# Mutating a minibinder against a Carnobacterium DUF961 family protein

The binder covers a largely hydrophobic stretch of β-strands and adjoining loops on its target, a DUF961 family protein from Carnobacterium. It is a 68-residue minibinder that meets this surface with its N-terminal loop and its first and third helices.

Target sequence: MSLTKLVLKENELGKVMFNKYVRTISNYVGRKAIPVNEVYDVSTQNHGNIEVLVPSTAGKKAFPEGTLIKLENVAVEPRAGRINRDGSVTAYLDFAVFADDLKMEGK

Starting binder: QHYYYSMRILKMVAKLAERHFELAKKIGEEEAMKIGKKEIDKIAKKHGLAKEVVKDFYELLAMVLRLQ

In silico complex, binder last:
Amino acid sequence: MSLTKLVLKENELGKVMFNKYVRTISNYVGRKAIPVNEVYDVSTQNHGNIEVLVPSTAGKKAFPEGTLIKLENVAVEPRAGRINRDGSVTAYLDFAVFADDLKMEGK
Amino acid sequence: QHYYYSMRILKMVAKLAERHFELAKKIGEEEAMKIGKKEIDKIAKKHGLAKEVVKDFYELLAMVLRLQ
Repeated sequence: MSLTKLVLKENELGKVMFNKYVRTISNYVGRKAIPVNEVYDVSTQNHGNIEVLVPSTAGKKAFPEGTLIKLENVAVEPRAGRINRDGSVTAYLDFAVFADDLKMEGK
Repeated sequence: QHYYYSMRILKMVAKLAERHFELAKKIGEEEAMKIGKKEIDKIAKKHGLAKEVVKDFYELLAMVLRLQ
């Protein structure tokens, strides 16, 4: 169950290039691995290199590195994490990036 | 109406929420809030946003920090 997703402004990331498939995130029901998200590493004009989570139901994508792509309905989910430095624990915020799909631009 | 977010603004408000979260532990919620109100106003004015919008971002992000 995910927290609130915040839909980003159109073109917030700028140009986006596909780098590689990273991994599949699955839930386990008994012995069955049920794919939930495919994780891709992409390069963005405005936010550098990021990982994008795409629902597995959109299909697994394989494009050459550097392929210009479009992400559909880009949103972020705020998440909290912790940093432990010398016994001092500090909370921080991070943003997981989601898209409904990714497609080769121009096709 | 659908609101579209700027990730840059969200990250800026997130840093504010982090600072306030830690500051409140040290000096208490009331004193941390006085400082935070001025920072919320500055962000809203600088980026042409309604003060309530920035406050809503802050409250969402602060809730995420408390849940984890």

Every structure and outcome here is computed, and none has been tested by experiment. Each mutant is made from, and compared with, the best design so far, called the incumbent.

## p.Met7Phe

What is the effect of p.Met7Phe on binding?

Prediction: Positive. In the binder's first helix, Met7 lies against target Leu8, Glu12 and His47, with a backbone hydrogen bond to Glu12. Phenylalanine keeps all this and also reaches target Val76, Phe95 and Val97, so its ring probably fills a hydrophobic pocket more completely. This mutant becomes the incumbent.

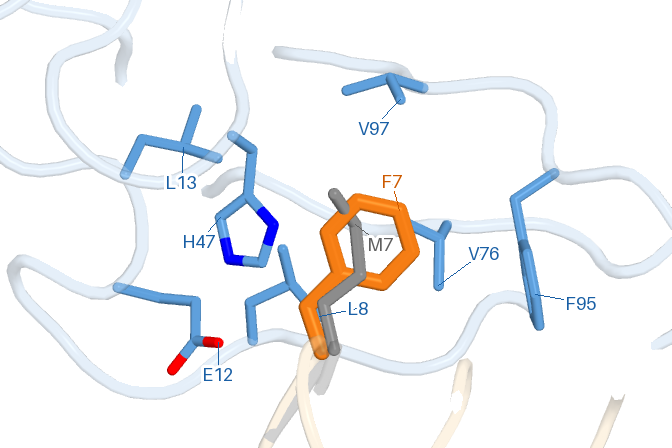
Position 7 in p.Met7Phe, old side chain gray and new orange, with target residues including Val76, Phe95 and Val97 in blue. Only one of the repeated predictions is pictured each time, with dashes for its possible hydrogen bonds; some don't hold up in repeat predictions, and the text doesn't count them.

## p.Gln68Asp

Consider p.Gln68Asp. Does it raise, lower or preserve binding?

Prediction: Preserves it. The binder's terminal Gln68 rests on target Arg82, whereas the shorter aspartate only grazes Ala80, Gly81 and Arg82. Despite the opposite charges, no salt bridge appears, and the incumbent stays.

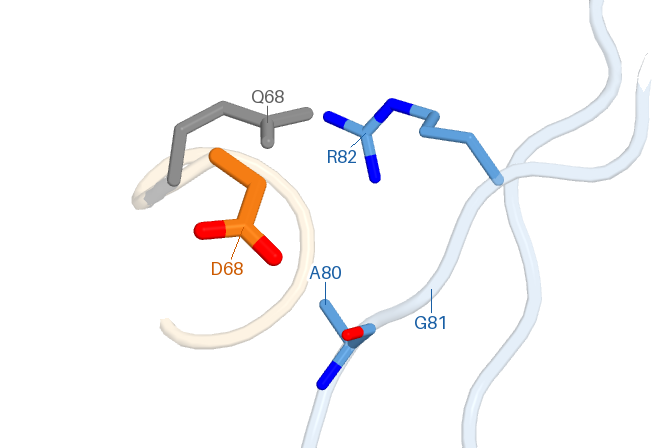
p.Gln68Asp beside target Ala80, Gly81 and Arg82.

## p.Leu10Ile

Would one expect p.Leu10Ile to bind less well than the incumbent?

Prediction: Yes, weaker binding is expected. Either side chain, projecting from the first helix, meets target Leu6 and Phe95. Binder Lys25 loses its hydrogen bond to the backbone of target Val89, but the contacts offer no clear cause. Isoleucine branches close to the backbone and may fit this site less comfortably. Leu10 is kept.

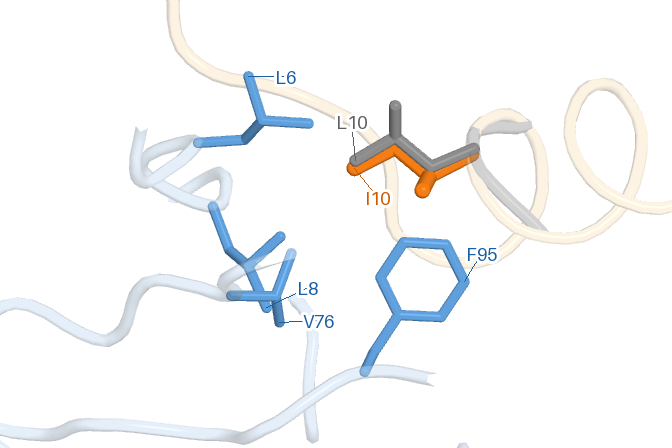
p.Leu10Ile among target Leu6, Leu8, Val76 and Phe95.

## p.Met63Glu

How does p.Met63Glu affect binding?

Prediction: The effect is neutral. Met63, in the binder's third helix, only brushes target Leu3, and glutamate makes no lasting contact. The binder's Lys25 hydrogen bond disappears here too, suggesting that it is dispensable. The incumbent is unchanged.

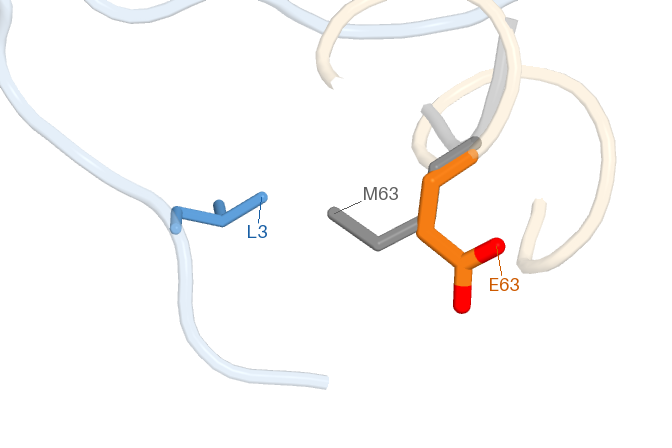
p.Met63Glu near target Leu3.

## p.Tyr4Ser

Does p.Tyr4Ser strengthen, weaken or maintain binding?

Prediction: Maintains it. Tyr4, in the binder's N-terminal loop, lies along target Val7, Leu8 and Lys9, while serine reaches only Lys9. The ring apparently contributes little, but removing it brings no gain, so tyrosine stays.

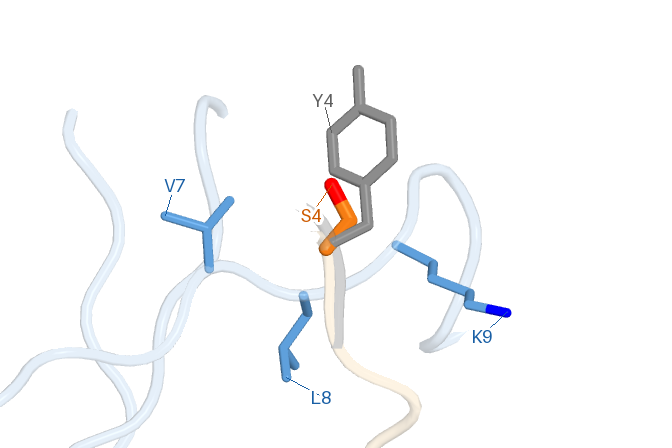
p.Tyr4Ser alongside target Val7, Leu8 and Lys9.

## p.Tyr5Gln/p.Ala14Met

Should p.Tyr5Gln/p.Ala14Met bind more weakly than the incumbent?

Prediction: Yes, much more weakly. Binder Tyr5 sits against target Leu6 and Val7 and pairs, backbone to backbone, with Val7 and Lys9. Glutamine loses the Val7 packing and the Lys9 bond. In the first helix, Ala14 faces target Leu93 and Phe95, and methionine extends further, to Pro78 and Asp94.

The binder shifts, and its Phe7 leaves target Val97. Frayed pairing, crowding or both could be responsible, and neither mutation is kept.

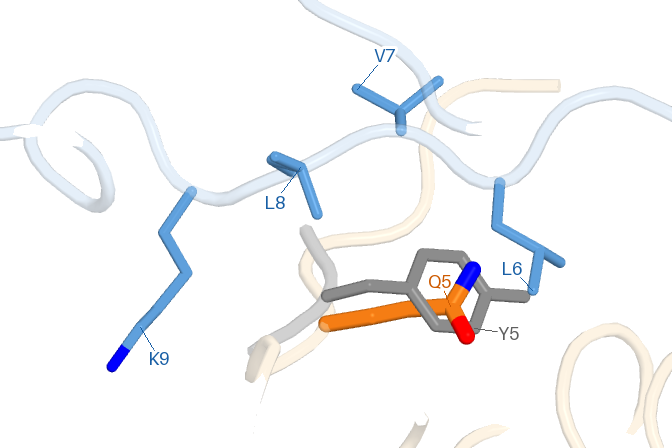
The p.Tyr5Gln mutation beside target Leu6, Val7, Leu8 and Lys9.

## p.Ala14Tyr

What does p.Ala14Tyr do for binding?

Prediction: Negative, and strongly so. Tyrosine retains alanine's partners, adds target Pro78 and Asp94, and hydrogen-bonds to the backbone of Arg79 and Asp94. However, binder Phe7 loses target Val97, and binder Glu18 loses both its contact with target Tyr92 and its bond to the Leu93 backbone. The bulky ring probably props the helix away from its seat. Ala14 remains.

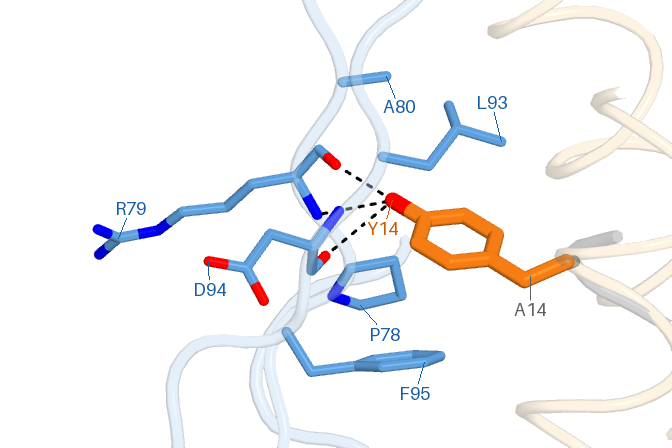
p.Ala14Tyr with target Pro78, Arg79, Leu93, Asp94 and Phe95.

## p.Lys11Ala

Consider p.Lys11Ala. Is binding raised, lowered or preserved?

Prediction: Lowered substantially. Lys11 reaches from the binder's first helix to hydrogen-bond with target His47, whereas alanine has no steady partner. Nearby, binder Phe7 trades target Phe95 and Val97 for Leu13, which suggests that lysine helps keep the ring seated. The mutant is set aside.

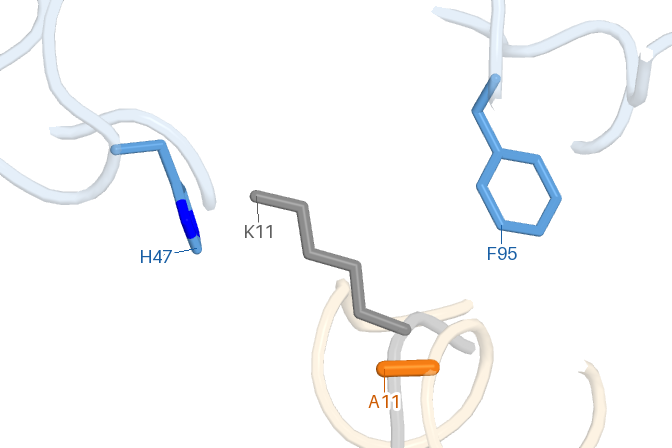
p.Lys11Ala near target His47 and Phe95.

## p.Ala14Ile/p.Lys25Arg

Is weaker binding anticipated for p.Ala14Ile/p.Lys25Arg?

Prediction: Yes, far weaker. The complex cannot be modelled with confidence, so the new contacts are unknown. Both mutations lie in the first helix, where Ala14 meets target Leu93 and Phe95 and Lys25 bonds to the Val89 backbone. Crowding by isoleucine would fit the other results at position 14, although arginine's share cannot be separated. Both are dropped.

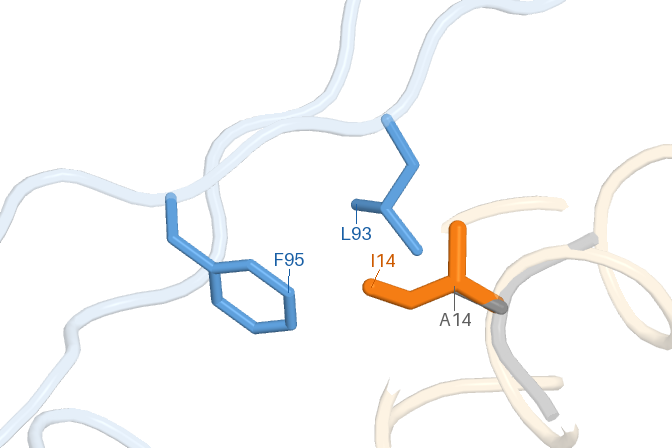
The p.Ala14Ile mutation, in an uncertain pose, with target Leu93 and Phe95.

## p.Leu10Phe/p.Gln68Glu

What effect does p.Leu10Phe/p.Gln68Glu have on binding?

Prediction: A strongly negative one. Binder Phe10 keeps leucine's contacts with target Leu6 and Phe95 and adds Val76, while the terminal Glu68 has looser contact with target Arg82 than glutamine does. Since aspartate is tolerated at 68, an oversized ring at 10 is the likelier cause, though it is not tested alone. The incumbent stands.

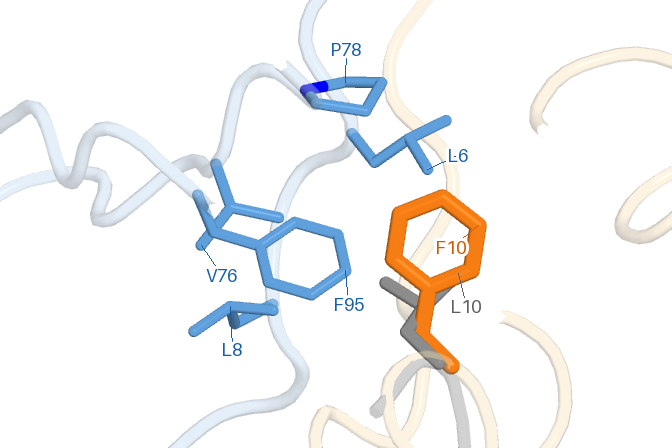
The p.Leu10Phe mutation among target Leu6, Leu8, Val76, Pro78 and Phe95.

## p.Leu67Asn

Does p.Leu67Asn raise, lower or preserve binding?

Prediction: Preserves it. Leu67, at the end of the binder's third helix, just skims target Met1, and the polar asparagine has no persistent contact. Little seems to be at stake here in this pose, and leucine is retained.

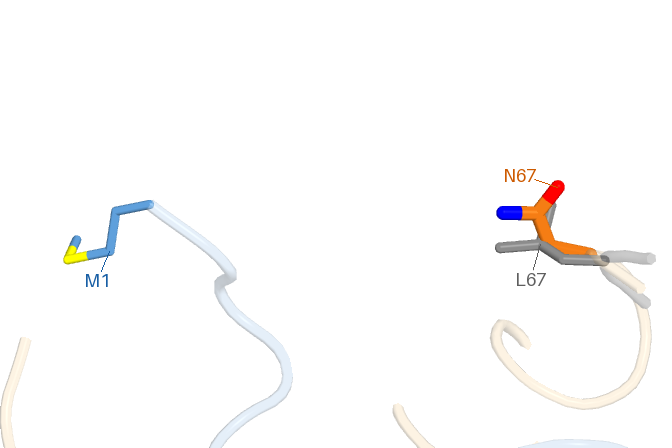
p.Leu67Asn near target Met1.

## p.Lys11Thr

Would one expect p.Lys11Thr to fall short of the incumbent in binding?

Prediction: Yes, by a wide margin. Threonine touches target Phe95 but lacks lysine's hydrogen bond to His47. As with alanine, binder Phe7 loses target Val97, so a short, uncharged side chain seems to support this part of the interface poorly. Lys11 stays.

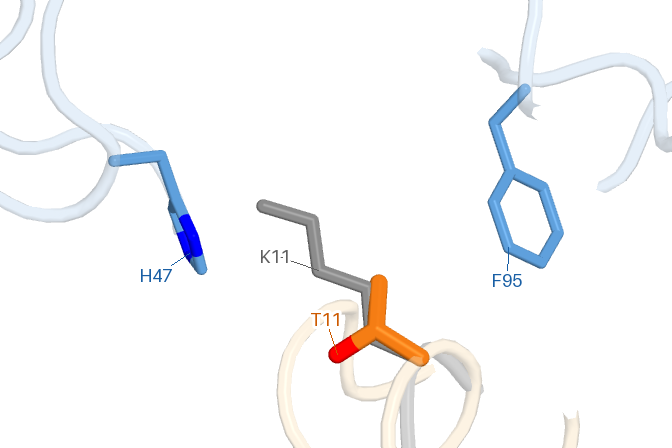
p.Lys11Thr with target His47 and Phe95.

## p.Leu65Phe

What is the effect of p.Leu65Phe on binding?

Prediction: Strongly positive. Leu65, in the binder's third helix, lies on target Ala91, Tyr92 and Leu93, yet phenylalanine leaves these and merely grazes Arg82. Binder Phe21 gains target Arg82, Val89 and Thr90, while binder Glu22 releases Thr90 and Ala91.

The ring's own target contacts cannot explain the gain. It may instead alter how the helices pack together and sit on the strands. This mutant becomes the incumbent.

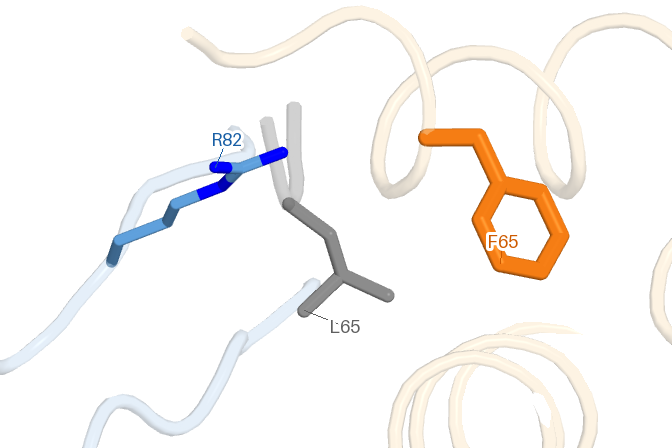
p.Leu65Phe near target Arg82, with the old binder laid onto the new pose.

## p.Lys37Glu

Consider p.Lys37Glu. Does binding rise, fall or hold?

Prediction: It falls sharply. Neither side chain at this second-helix position makes steady contact with the target, yet binder Phe21 loses its recently gained contacts with target Arg82, Val89 and Thr90. The charge reversal may disturb the helical bundle or its orientation, but no direct contact explains the result. Lys37 is kept.

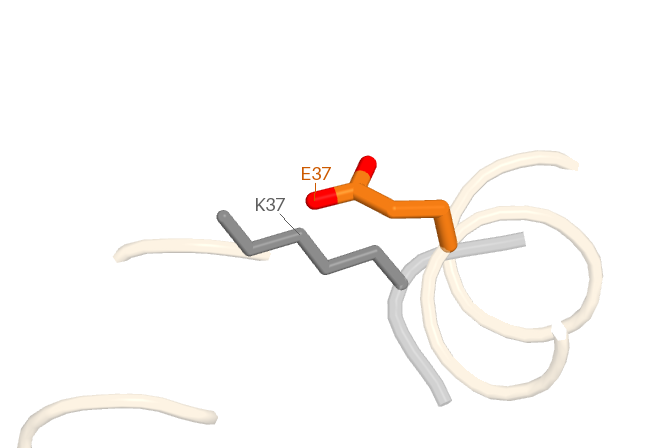
p.Lys37Glu, with the old binder laid onto the new pose and no target residue close enough to draw.

## p.Ile35Ser

Should p.Ile35Ser bind less well than the incumbent?

Prediction: No, comparable binding is anticipated. This position is also in the second helix, away from the target, and exchanging a hydrophobic side chain for a small polar one leaves the interface as it is. The incumbent carries on.

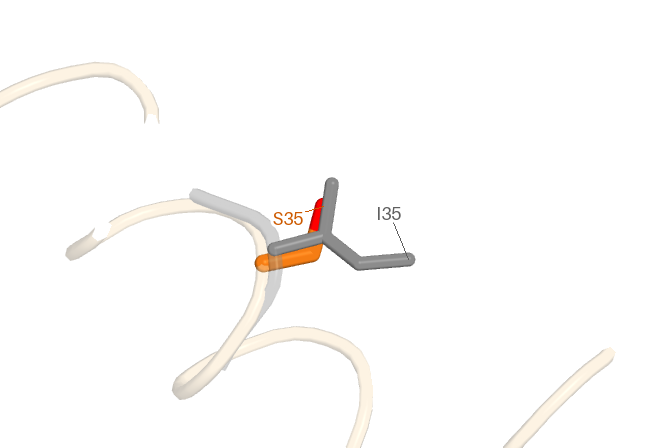
p.Ile35Ser, with no target residue close enough to draw.

## p.Lys11Arg

How does p.Lys11Arg affect binding?

Prediction: Neutral. Arginine only brushes target His47 and Phe95, without lysine's hydrogen bond to His47. Set beside alanine and threonine, this suggests that length or positive charge matters more than that particular bond. Lysine is retained.

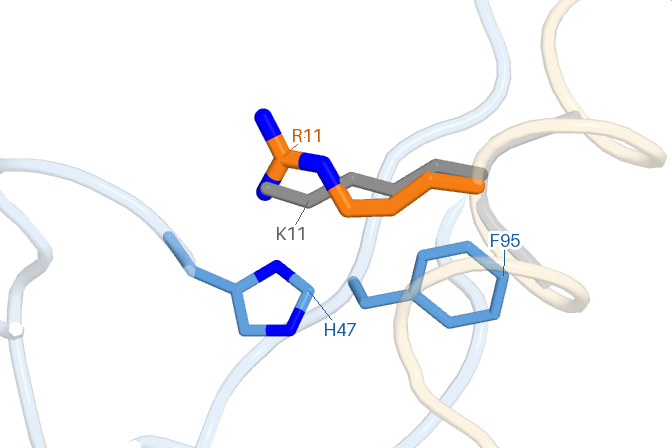
p.Lys11Arg beside target His47 and Phe95.

## p.Tyr4Lys/p.Glu29Arg

Does p.Tyr4Lys/p.Glu29Arg raise, lower or preserve binding?

Prediction: Raises it. In the binder's N-terminal loop, Lys4 keeps tyrosine's contacts with target Val7 and Lys9, gives up Leu8 and forms a salt bridge with target Glu10. Position 29, in the second helix, has no steady target contact before or after. The salt bridge is a plausible source of the gain, but an indirect effect of Arg29 cannot be excluded. Both mutations are carried forward.

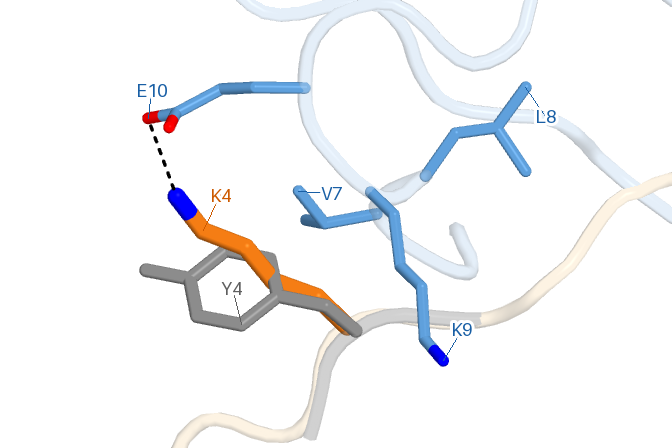
The p.Tyr4Lys mutation with target Val7, Leu8, Lys9 and Glu10.

## What this target wants from a binder

The best design overall carries p.Tyr4Lys/p.Met7Phe/p.Glu29Arg/p.Leu65Phe. It has a confidently modelled interface and is predicted to bind far better than the starting binder.

Final binder: QHYKYSFRILKMVAKLAERHFELAKKIGREEAMKIGKKEIDKIAKKHGLAKEVVKDFYELLAMVFRLQ

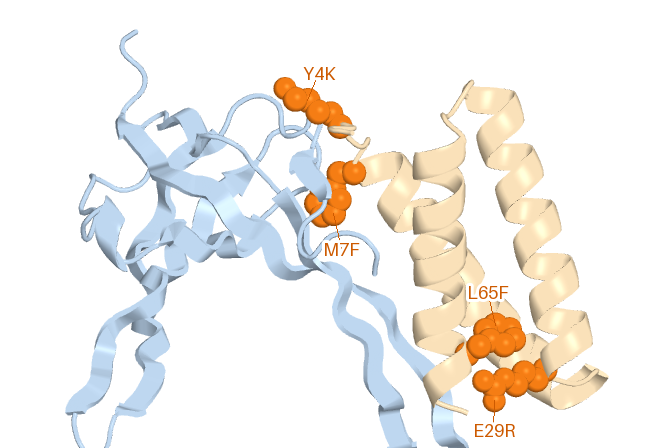
The final complex, target pale blue and binder pale orange, with side chains that differ from the start as orange spheres.

The predictions favor a first helix closely fitted to the hydrophobic surface around target Phe95. That means phenylalanine at binder position 7, leucine at 10, a long basic side chain at 11 and a small alanine at 14. Binder Glu18 and Phe21 extend the contact along target Thr90 to Leu93.

In the binder's N-terminal loop, the models favor keeping Tyr5 paired with the backbone of target Val7 and Lys9, and probably a lysine at 4 to meet target Glu10. In the third helix they favor Phe65, apparently for an indirect reason. In the final pose, binder Leu60, Met63, Val64 and Leu67 cover the patch around target Pro78, Ala80 and Leu93, so the earlier tolerance at 63 and 67 may no longer hold.

The predictions disfavor bulk at binder position 14, short side chains at 11, isoleucine and probably phenylalanine at 10, and glutamate at 37. Extra contacts seem to help only when the rest of the interface stays well seated.